# Fitting a minibinder to a bacterial NIPSNAP domain

The site on this bacterial NIPSNAP domain-containing protein posed a problem of mixed chemistry. Its strands, helices and loops set hydrophobic side chains beside charged ones and exposed backbone groups. A binder had to cover the greasy surface without leaving polar atoms stripped of water and short of partners.

The target sequence: MITVVRTFDVQHGKLQEAIAWATKMAAYQKETGSPSQPSVVRNINGAIDQLYYVVNWESLAIWEEWIKKGRQDPQLQQLLAERDTVFVAETVNLYETVG

The starting minibinder, 87 residues long: HDLEEILARFAGDVVLVTPDELEELYRASEAVAALAEAQGDPNAERLRRFVERIREELEYLRARGPELPVYFSFAALYRYYLRLKAQ

Folding the sequences together gives this model.
């Protein structure tokens, strides 16, 4: 099992807009047949506002196919364009379940 | 290489990068952070933290090699750079 964590750095003053975007993104993912439910969490004790978008995938190959399919979906591409208005940066980390 | 060209080349959502490509992107991200600092942009510190995260990942990859493919997303950074440049 692979956990993909996207860490978003929220633009100054745009936390509510960023949360709204992440909620729409999670709904899109549920509606389009994602094999697992996204979790959206925020950093509440760190130095900066960050959102974490967490999705568990049965395998890396399954996640990579979902990403590939998304490149062909105009609805996703529109959502990603909206993402770029509320964040300054994004990190992607892949975790393997070991326990 | 031209900062804008490098960022645009990797501006897709979640792209696979090699360590050499990540080093180019690290240098480009550093330049974007420096531009934001020079303009007094309120997001400069956030950009610096992102640059530091890239540097740490690059050091790990150079020292130990990747155990899984290396993925990044630079789309937001590229769009933010275009905004800074236009000011």
């Amino acid at each position: 099992m692979i956990t993909v964590v996207r860490t978003f750095d929220v633009q100054h003053g745009k936390l509510q807009e960023a949360i709204a975007w992440a909620t729409k993104m999670a709904a899109y993912q549920k509606e389009t047949g994602s094999p697992s439910q996204p979790s959206v969490v925020r950093n509440i004790n760190g130095a900066i506002d960050q959102l974490y978008y967490v999705v568990n995938w049965e395998s890396l190959a399954i996640w990579e196919e979902w990403i590939k399919k998304g490149r062909q979906d105009p609805q996703l591409q529109q959502l990603l364009a909206e993402r770029d208005t509320v964040f300054v940066a994004e990190t992607v980390n892949l975790y393997e379940t070991v326990g | 290489h031209d900062l804008e060209e490098i960022l645009a080349r990797f501006a897709g959502d979640v792209v696979l990068v090699t360590p050499d490509e990540l080093e180019e992107l690290y240098r480009a991200s550093e330049a974007v952070a420096a531009l934001a600092e020079a303009q007094g942009d309120p997001n400069a510190e956030r950009l610096r933290r992102f640059v530091e995260r890239i540097r740490e990942e690059l050091e790990y990859l150079r020292a130990r090699g990747p155990e899984l493919p290396v993925y990044f997303s630079f789309a937001a950074l590229y769009r933010y750079y275009l905004r800074l440049k236009a000011q």

All structures and binding outcomes here were predictions, with no measured affinities behind them. The starting binder met the target through its third and fourth helices and several loop residues. A script chose each replacement and applied it to the best design so far, which also served as the comparison.

## A75Y

Replacing A75 in binder helix 4 with tyrosine was predicted to impair binding. The alanine had only grazed target R83 and D84, and the much larger ring added no more than glancing contact with target L80 and A81. Nearby, binder A76 gained contact with target A89, and binder R79 formed a salt bridge with target D84. These contacts did not explain the decline, and alanine stayed.

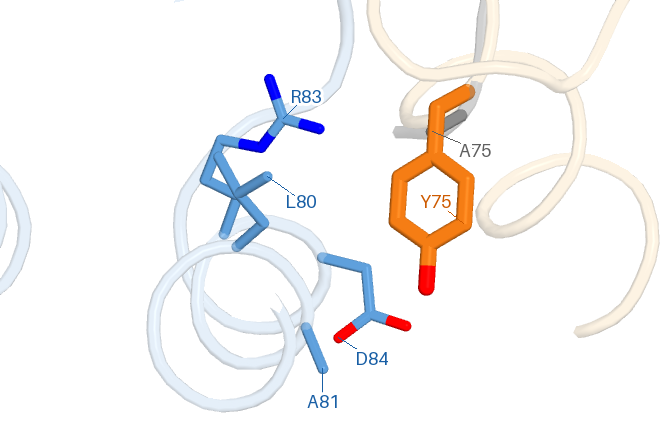
Binder replacement A75Y, with the old side chain in gray, the new one in orange, and target L80, A81, R83 and D84 in blue. Here and below, any dashes link polar atoms that lie close in one sampled model; only those that persist from model to model count as bonds in the text.

## R53H

With R53H, in binder helix 3, the modelled interaction got weaker. Arginine had formed a salt bridge with target D9, whereas histidine rested against target T91. Being shorter and mostly uncharged at neutral pH, histidine was probably a poor partner for the aspartate. The replacement was dropped.

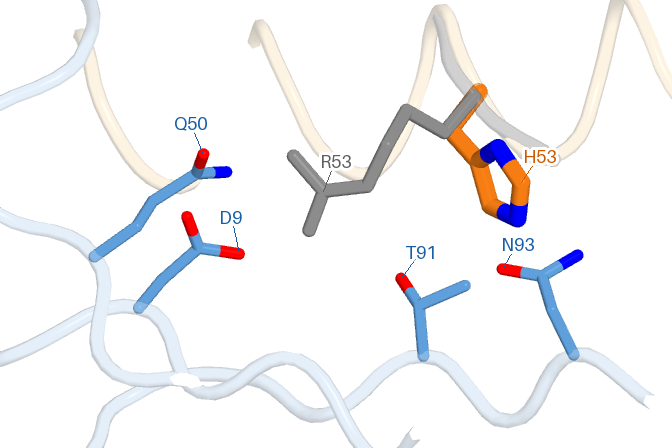
Binder R53H with target D9, Q50, T91 and N93.

## R49W

The R49W design ranked far worse and was discarded. In binder helix 3, arginine had lain against target I48, and tryptophan met target A47 instead. A rigid, neutral ring may have suited this region, near target D9 and D49, less well than a flexible cation, though the small shift in contacts did not explain so large a drop.

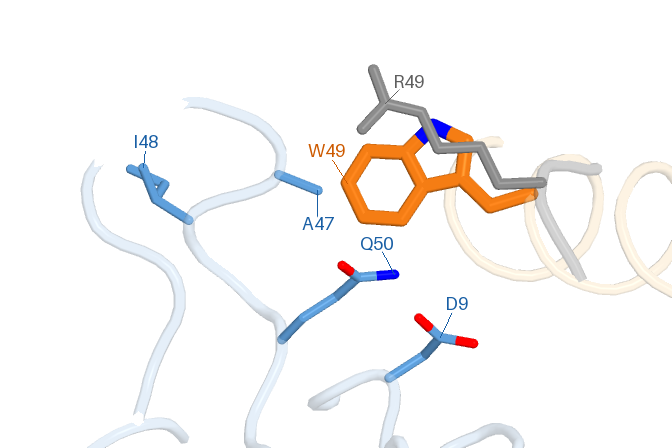
Binder R49W beside target D9, A47, I48 and Q50.

## F50R

F50R, also in binder helix 3, was expected to give a much weaker binder. Phenylalanine had covered target A89. Arginine kept that contact, reached target E90, and hydrogen bonded to the E90 backbone and to target T91. However, binder R53 lost its salt bridge with target D9, and binder R83 lost its hydrogen bond to target Q11. The new bonds may not have repaid those losses and the cost of placing a charge on a nonpolar patch. Phenylalanine was retained.

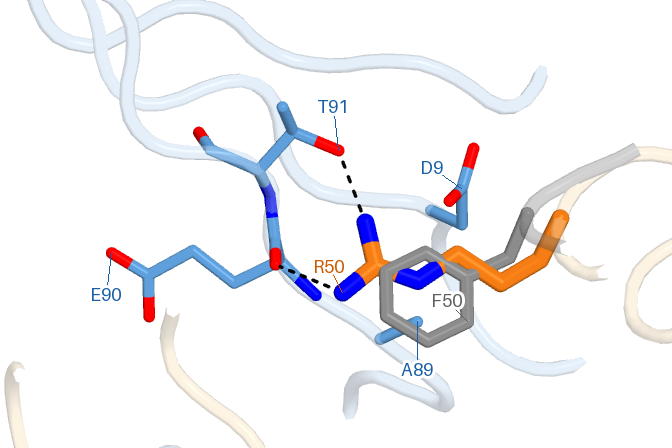
Binder F50R with target D9, A89, E90 and T91.

## Y71R

Exchanging the binder loop residue Y71 for arginine weakened the modelled interaction. Tyrosine had nestled among target W63, E64, V92 and L94 and hydrogen bonded to E64. Arginine made a salt bridge with E64 and touched target L60, W63 and L94, but gave up V92. Binder P69 also left target L60, and binder R83 lost its bond to target Q11. An aromatic ring probably fitted this largely hydrophobic patch better, and the starting design remained in place.

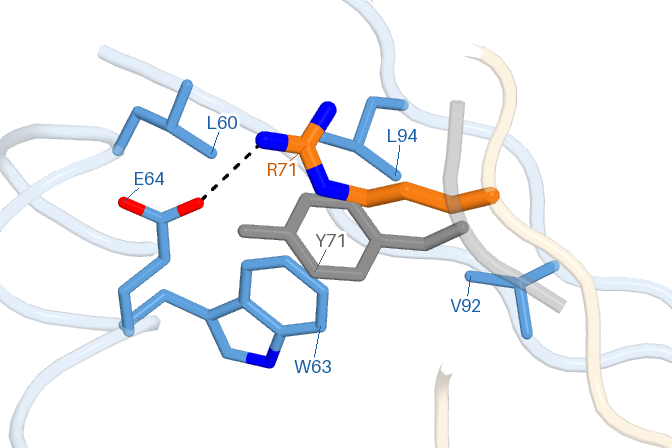
Binder Y71R among target L60, W63, E64, V92 and L94.

## E57Q

E57Q, in binder helix 3, was predicted to improve binding. Both glutamate and glutamine merely brushed target N93. Elsewhere, binder D13 gained a backbone hydrogen bond to target R71, binder V14 met target I67, and binder F50 met target E90, while hydrogen bonds from binder S73 to target E90 and from binder R83 to target Q11 disappeared.

The direct contact offered no explanation, but removing a negative charge while keeping the side chain's size may have eased repulsion from a site rich in acidic residues. This became the best design so far.

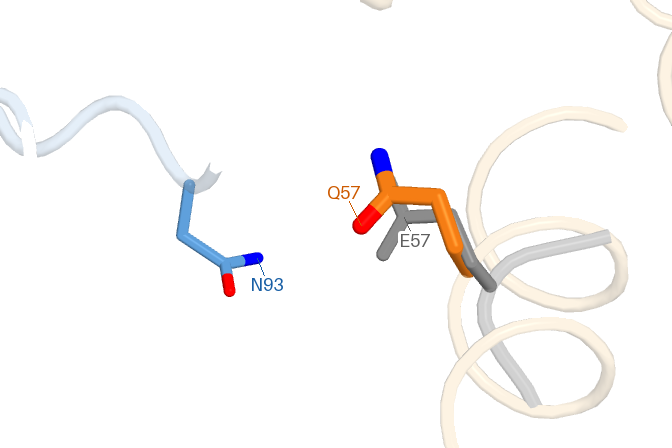
Binder E57Q near target N93.

## R53N

Added to E57Q, R53N ranked worse and was not kept. Binder R53 had by then both a salt bridge with target D9 and a hydrogen bond to target T91, and asparagine preserved only the latter. Among other shifts, binder R49 took up a salt bridge with D9, apparently without making up the loss. Together with the histidine result, this suggested that position 53 needed a long, positive side chain.

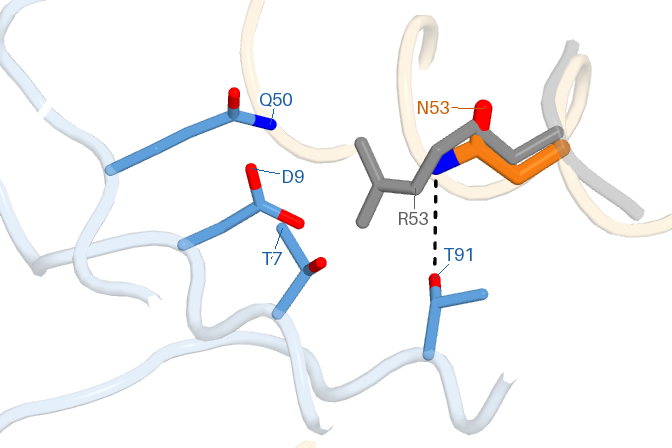
Binder R53N with target T7, D9, Q50 and T91.

## L77F

L77F left predicted binding about the same. This residue of binder helix 4 held target V88 through a hydrogen bond between the two backbones, which phenylalanine also made. A contact carried by the main chain could plausibly tolerate a different side chain. With no clear gain, leucine stayed.

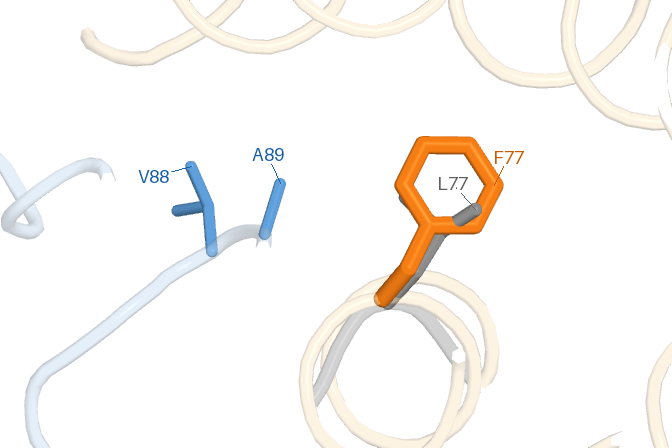
Binder L77F beside target V88 and A89.

## R79A

Trimming R79 in binder helix 4 to alanine made little difference to the ranking. Arginine had leaned on target D84, which alanine scarcely reached, while binder A76 gained contact with target F87. The arginine had no salt bridge to lose and seemed to contribute little despite lying beside an acid. The replacement was not adopted.

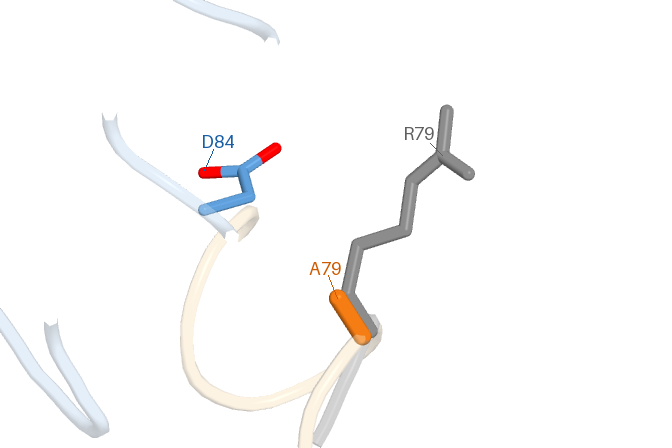
Binder R79A next to target D84.

## R46H

The R46H design was expected to be a weaker binder. From binder helix 3, arginine had hydrogen bonded to the backbone of target V10, touched target H12 and formed a salt bridge with target D49. Histidine kept the backbone bond but lost H12 and offered D49 a hydrogen bond in place of the ion pair. The missing charge was a likely cause, and arginine stayed.

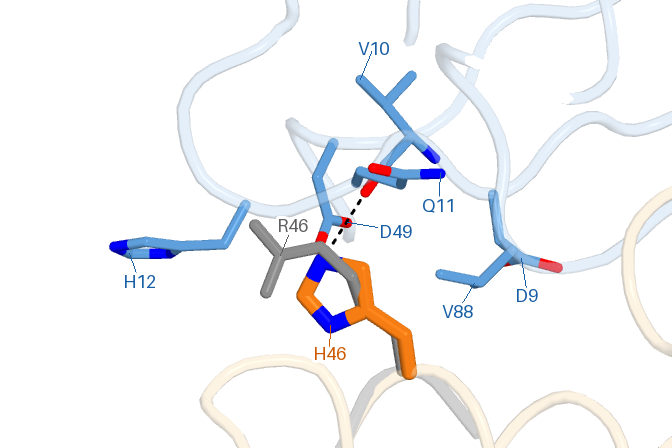
Binder R46H with target D9, V10, Q11, H12, D49 and V88.

## R46E

Reversing the charge with R46E was predicted to impair binding. Glutamate lost the bond to the target V10 backbone and the contact with target H12, and it put a negative charge close to target D49. Attraction had presumably turned into repulsion. Gains elsewhere, including a salt bridge from binder R79 to target D84, did not rescue the design, and it was set aside.

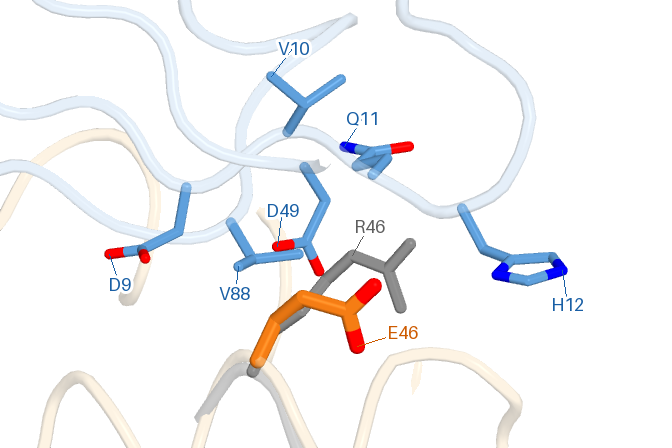
Binder R46E with target residues including V10, H12 and D49.

## A76P

With A76P, in binder helix 4, the modelled interaction got stronger. Alanine had touched target D84, whereas proline settled against target R83, F87, V88 and A89. Binder S73 also regained its hydrogen bond to target E90.

Proline often disrupts the middle of a helix but is tolerated near its beginning, where this one sat. Its ring probably fitted the mostly nonpolar surface better and may have stiffened the local backbone. E57Q+A76P became the best design so far.

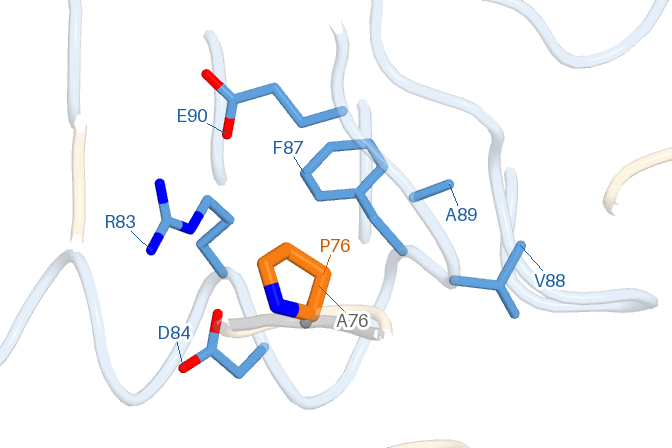
Binder A76P among target R83, D84, F87, V88, A89 and E90.

## V14S

V14S, in a binder loop, ranked about level with E57Q+A76P. Valine had contacted target W63 and I67 and made a backbone hydrogen bond to target R71. Serine lost W63, kept the others and added a hydrogen bond to target R6. The polar gain may have balanced the hydrophobic loss, and valine was retained.

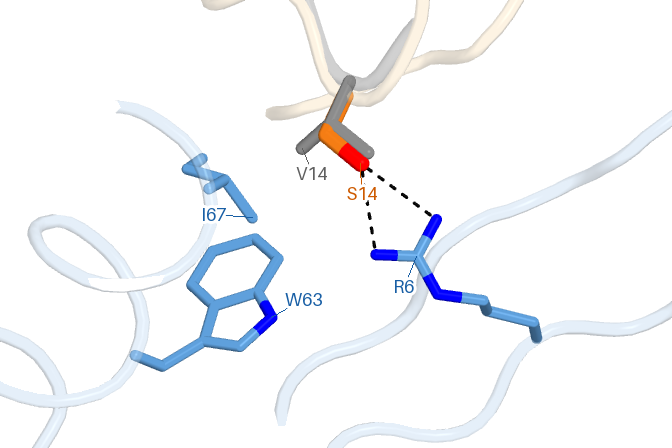
Binder V14S with target R6, W63 and I67.

## R46K

Predicted binding was essentially unchanged by R46K. Like the binder's arginine, lysine bonded to the target V10 backbone, touched target V88 and formed a salt bridge with target D49, although it contacted target D9 instead of H12. Set beside histidine and glutamate, this suggested that positive charge and reach mattered more than the H12 contact. Arginine was carried forward.

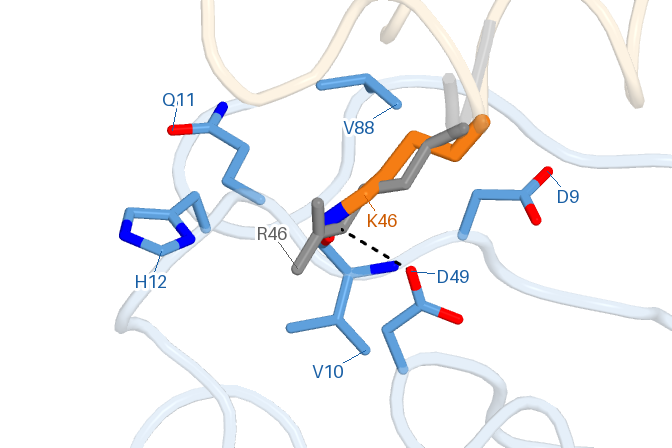
Binder R46K with target D9, V10, Q11, H12, D49 and V88.

## V14I

The modelled interaction held steady with V14I. Isoleucine preserved valine's contacts and also reached target R6, while neighbouring binder D13 lost its backbone hydrogen bond to target R71. Valine, serine and isoleucine all kept their own backbone bond to R71, which may explain the tolerance at this position. The replacement was not taken up.

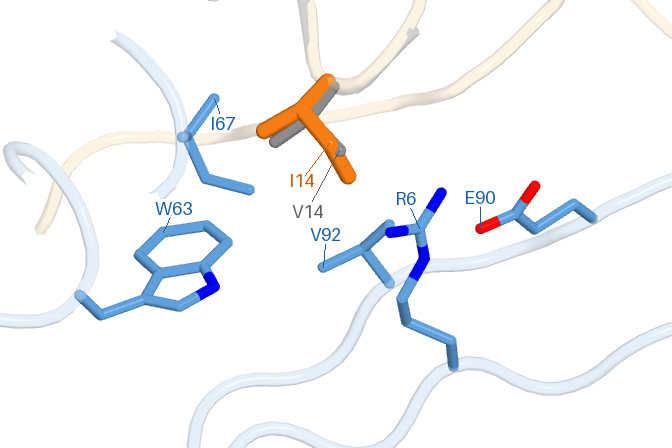
Binder V14I among target R6, W63, I67, E90 and V92.

## L68S

L68S, in a binder loop, was expected to give a stronger binder. Leucine had only skimmed target L60, and serine made no lasting contact with the target. The new interaction lay elsewhere, in a hydrogen bond from binder Q57 to the backbone of target V92. A smaller, polar residue may have let the binder settle differently, so the effect was probably indirect. The replacement was kept.

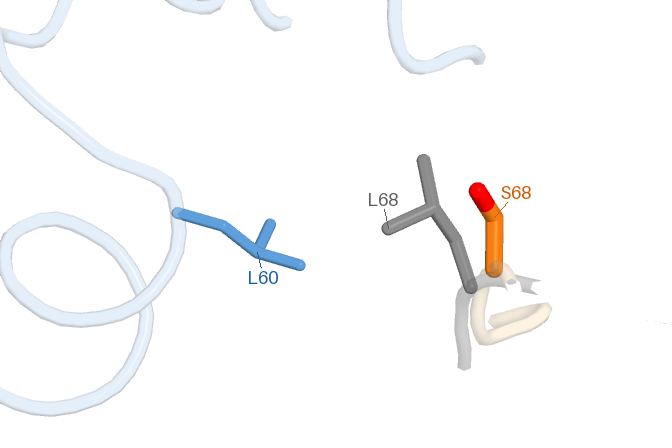
Binder L68S near target L60.

## E57Q+L68S+A76P

The best design overall carried E57Q+L68S+A76P. It ranked far better than the starting design, and its interface was predicted with confidence.

Its sequence: HDLEEILARFAGDVVLVTPDELEELYRASEAVAALAEAQGDPNAERLRRFVERIREQLEYLRARGPESPVYFSFAPLYRYYLRLKAQ

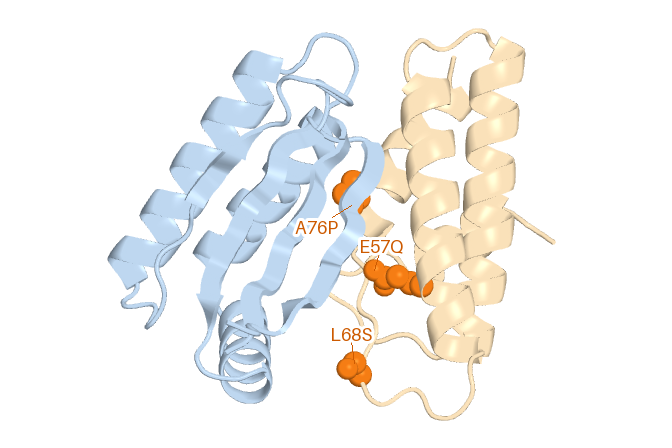
The whole final complex, with the target in pale blue, the binder in pale orange, and the side chains of E57Q+L68S+A76P as orange spheres.

## What this target wanted from a binder

The predictions favored long, positive side chains along binder helix 3: arginine or lysine at 46 for target D49 and the V10 backbone, arginine at 49 near the same aspartate, and arginine at 53 for target D9. They also favored aromatic rings on the nonpolar patches, with binder F50 over target A89 and binder Y71 against target W63 and V92. Proline suited binder position 76, facing target F87, V88 and A89. At the margins, neutral glutamine was preferred to glutamate at binder position 57, and serine to leucine at 68.

Binder positions 14 and 77 supplied backbone hydrogen bonds and tolerated the side chains tried, and position 79 did not need its arginine. Binder D13 formed salt bridges with target R6 and R83, and binder N43 bonded to the target H12 backbone, but neither was varied, so their importance remained untested.

The predictions disfavored removing or reversing the positive charge at binder positions 46, 49 and 53, trading the aromatic rings at 50 and 71 for arginine even when new polar bonds appeared, and placing a bulky tyrosine at 75.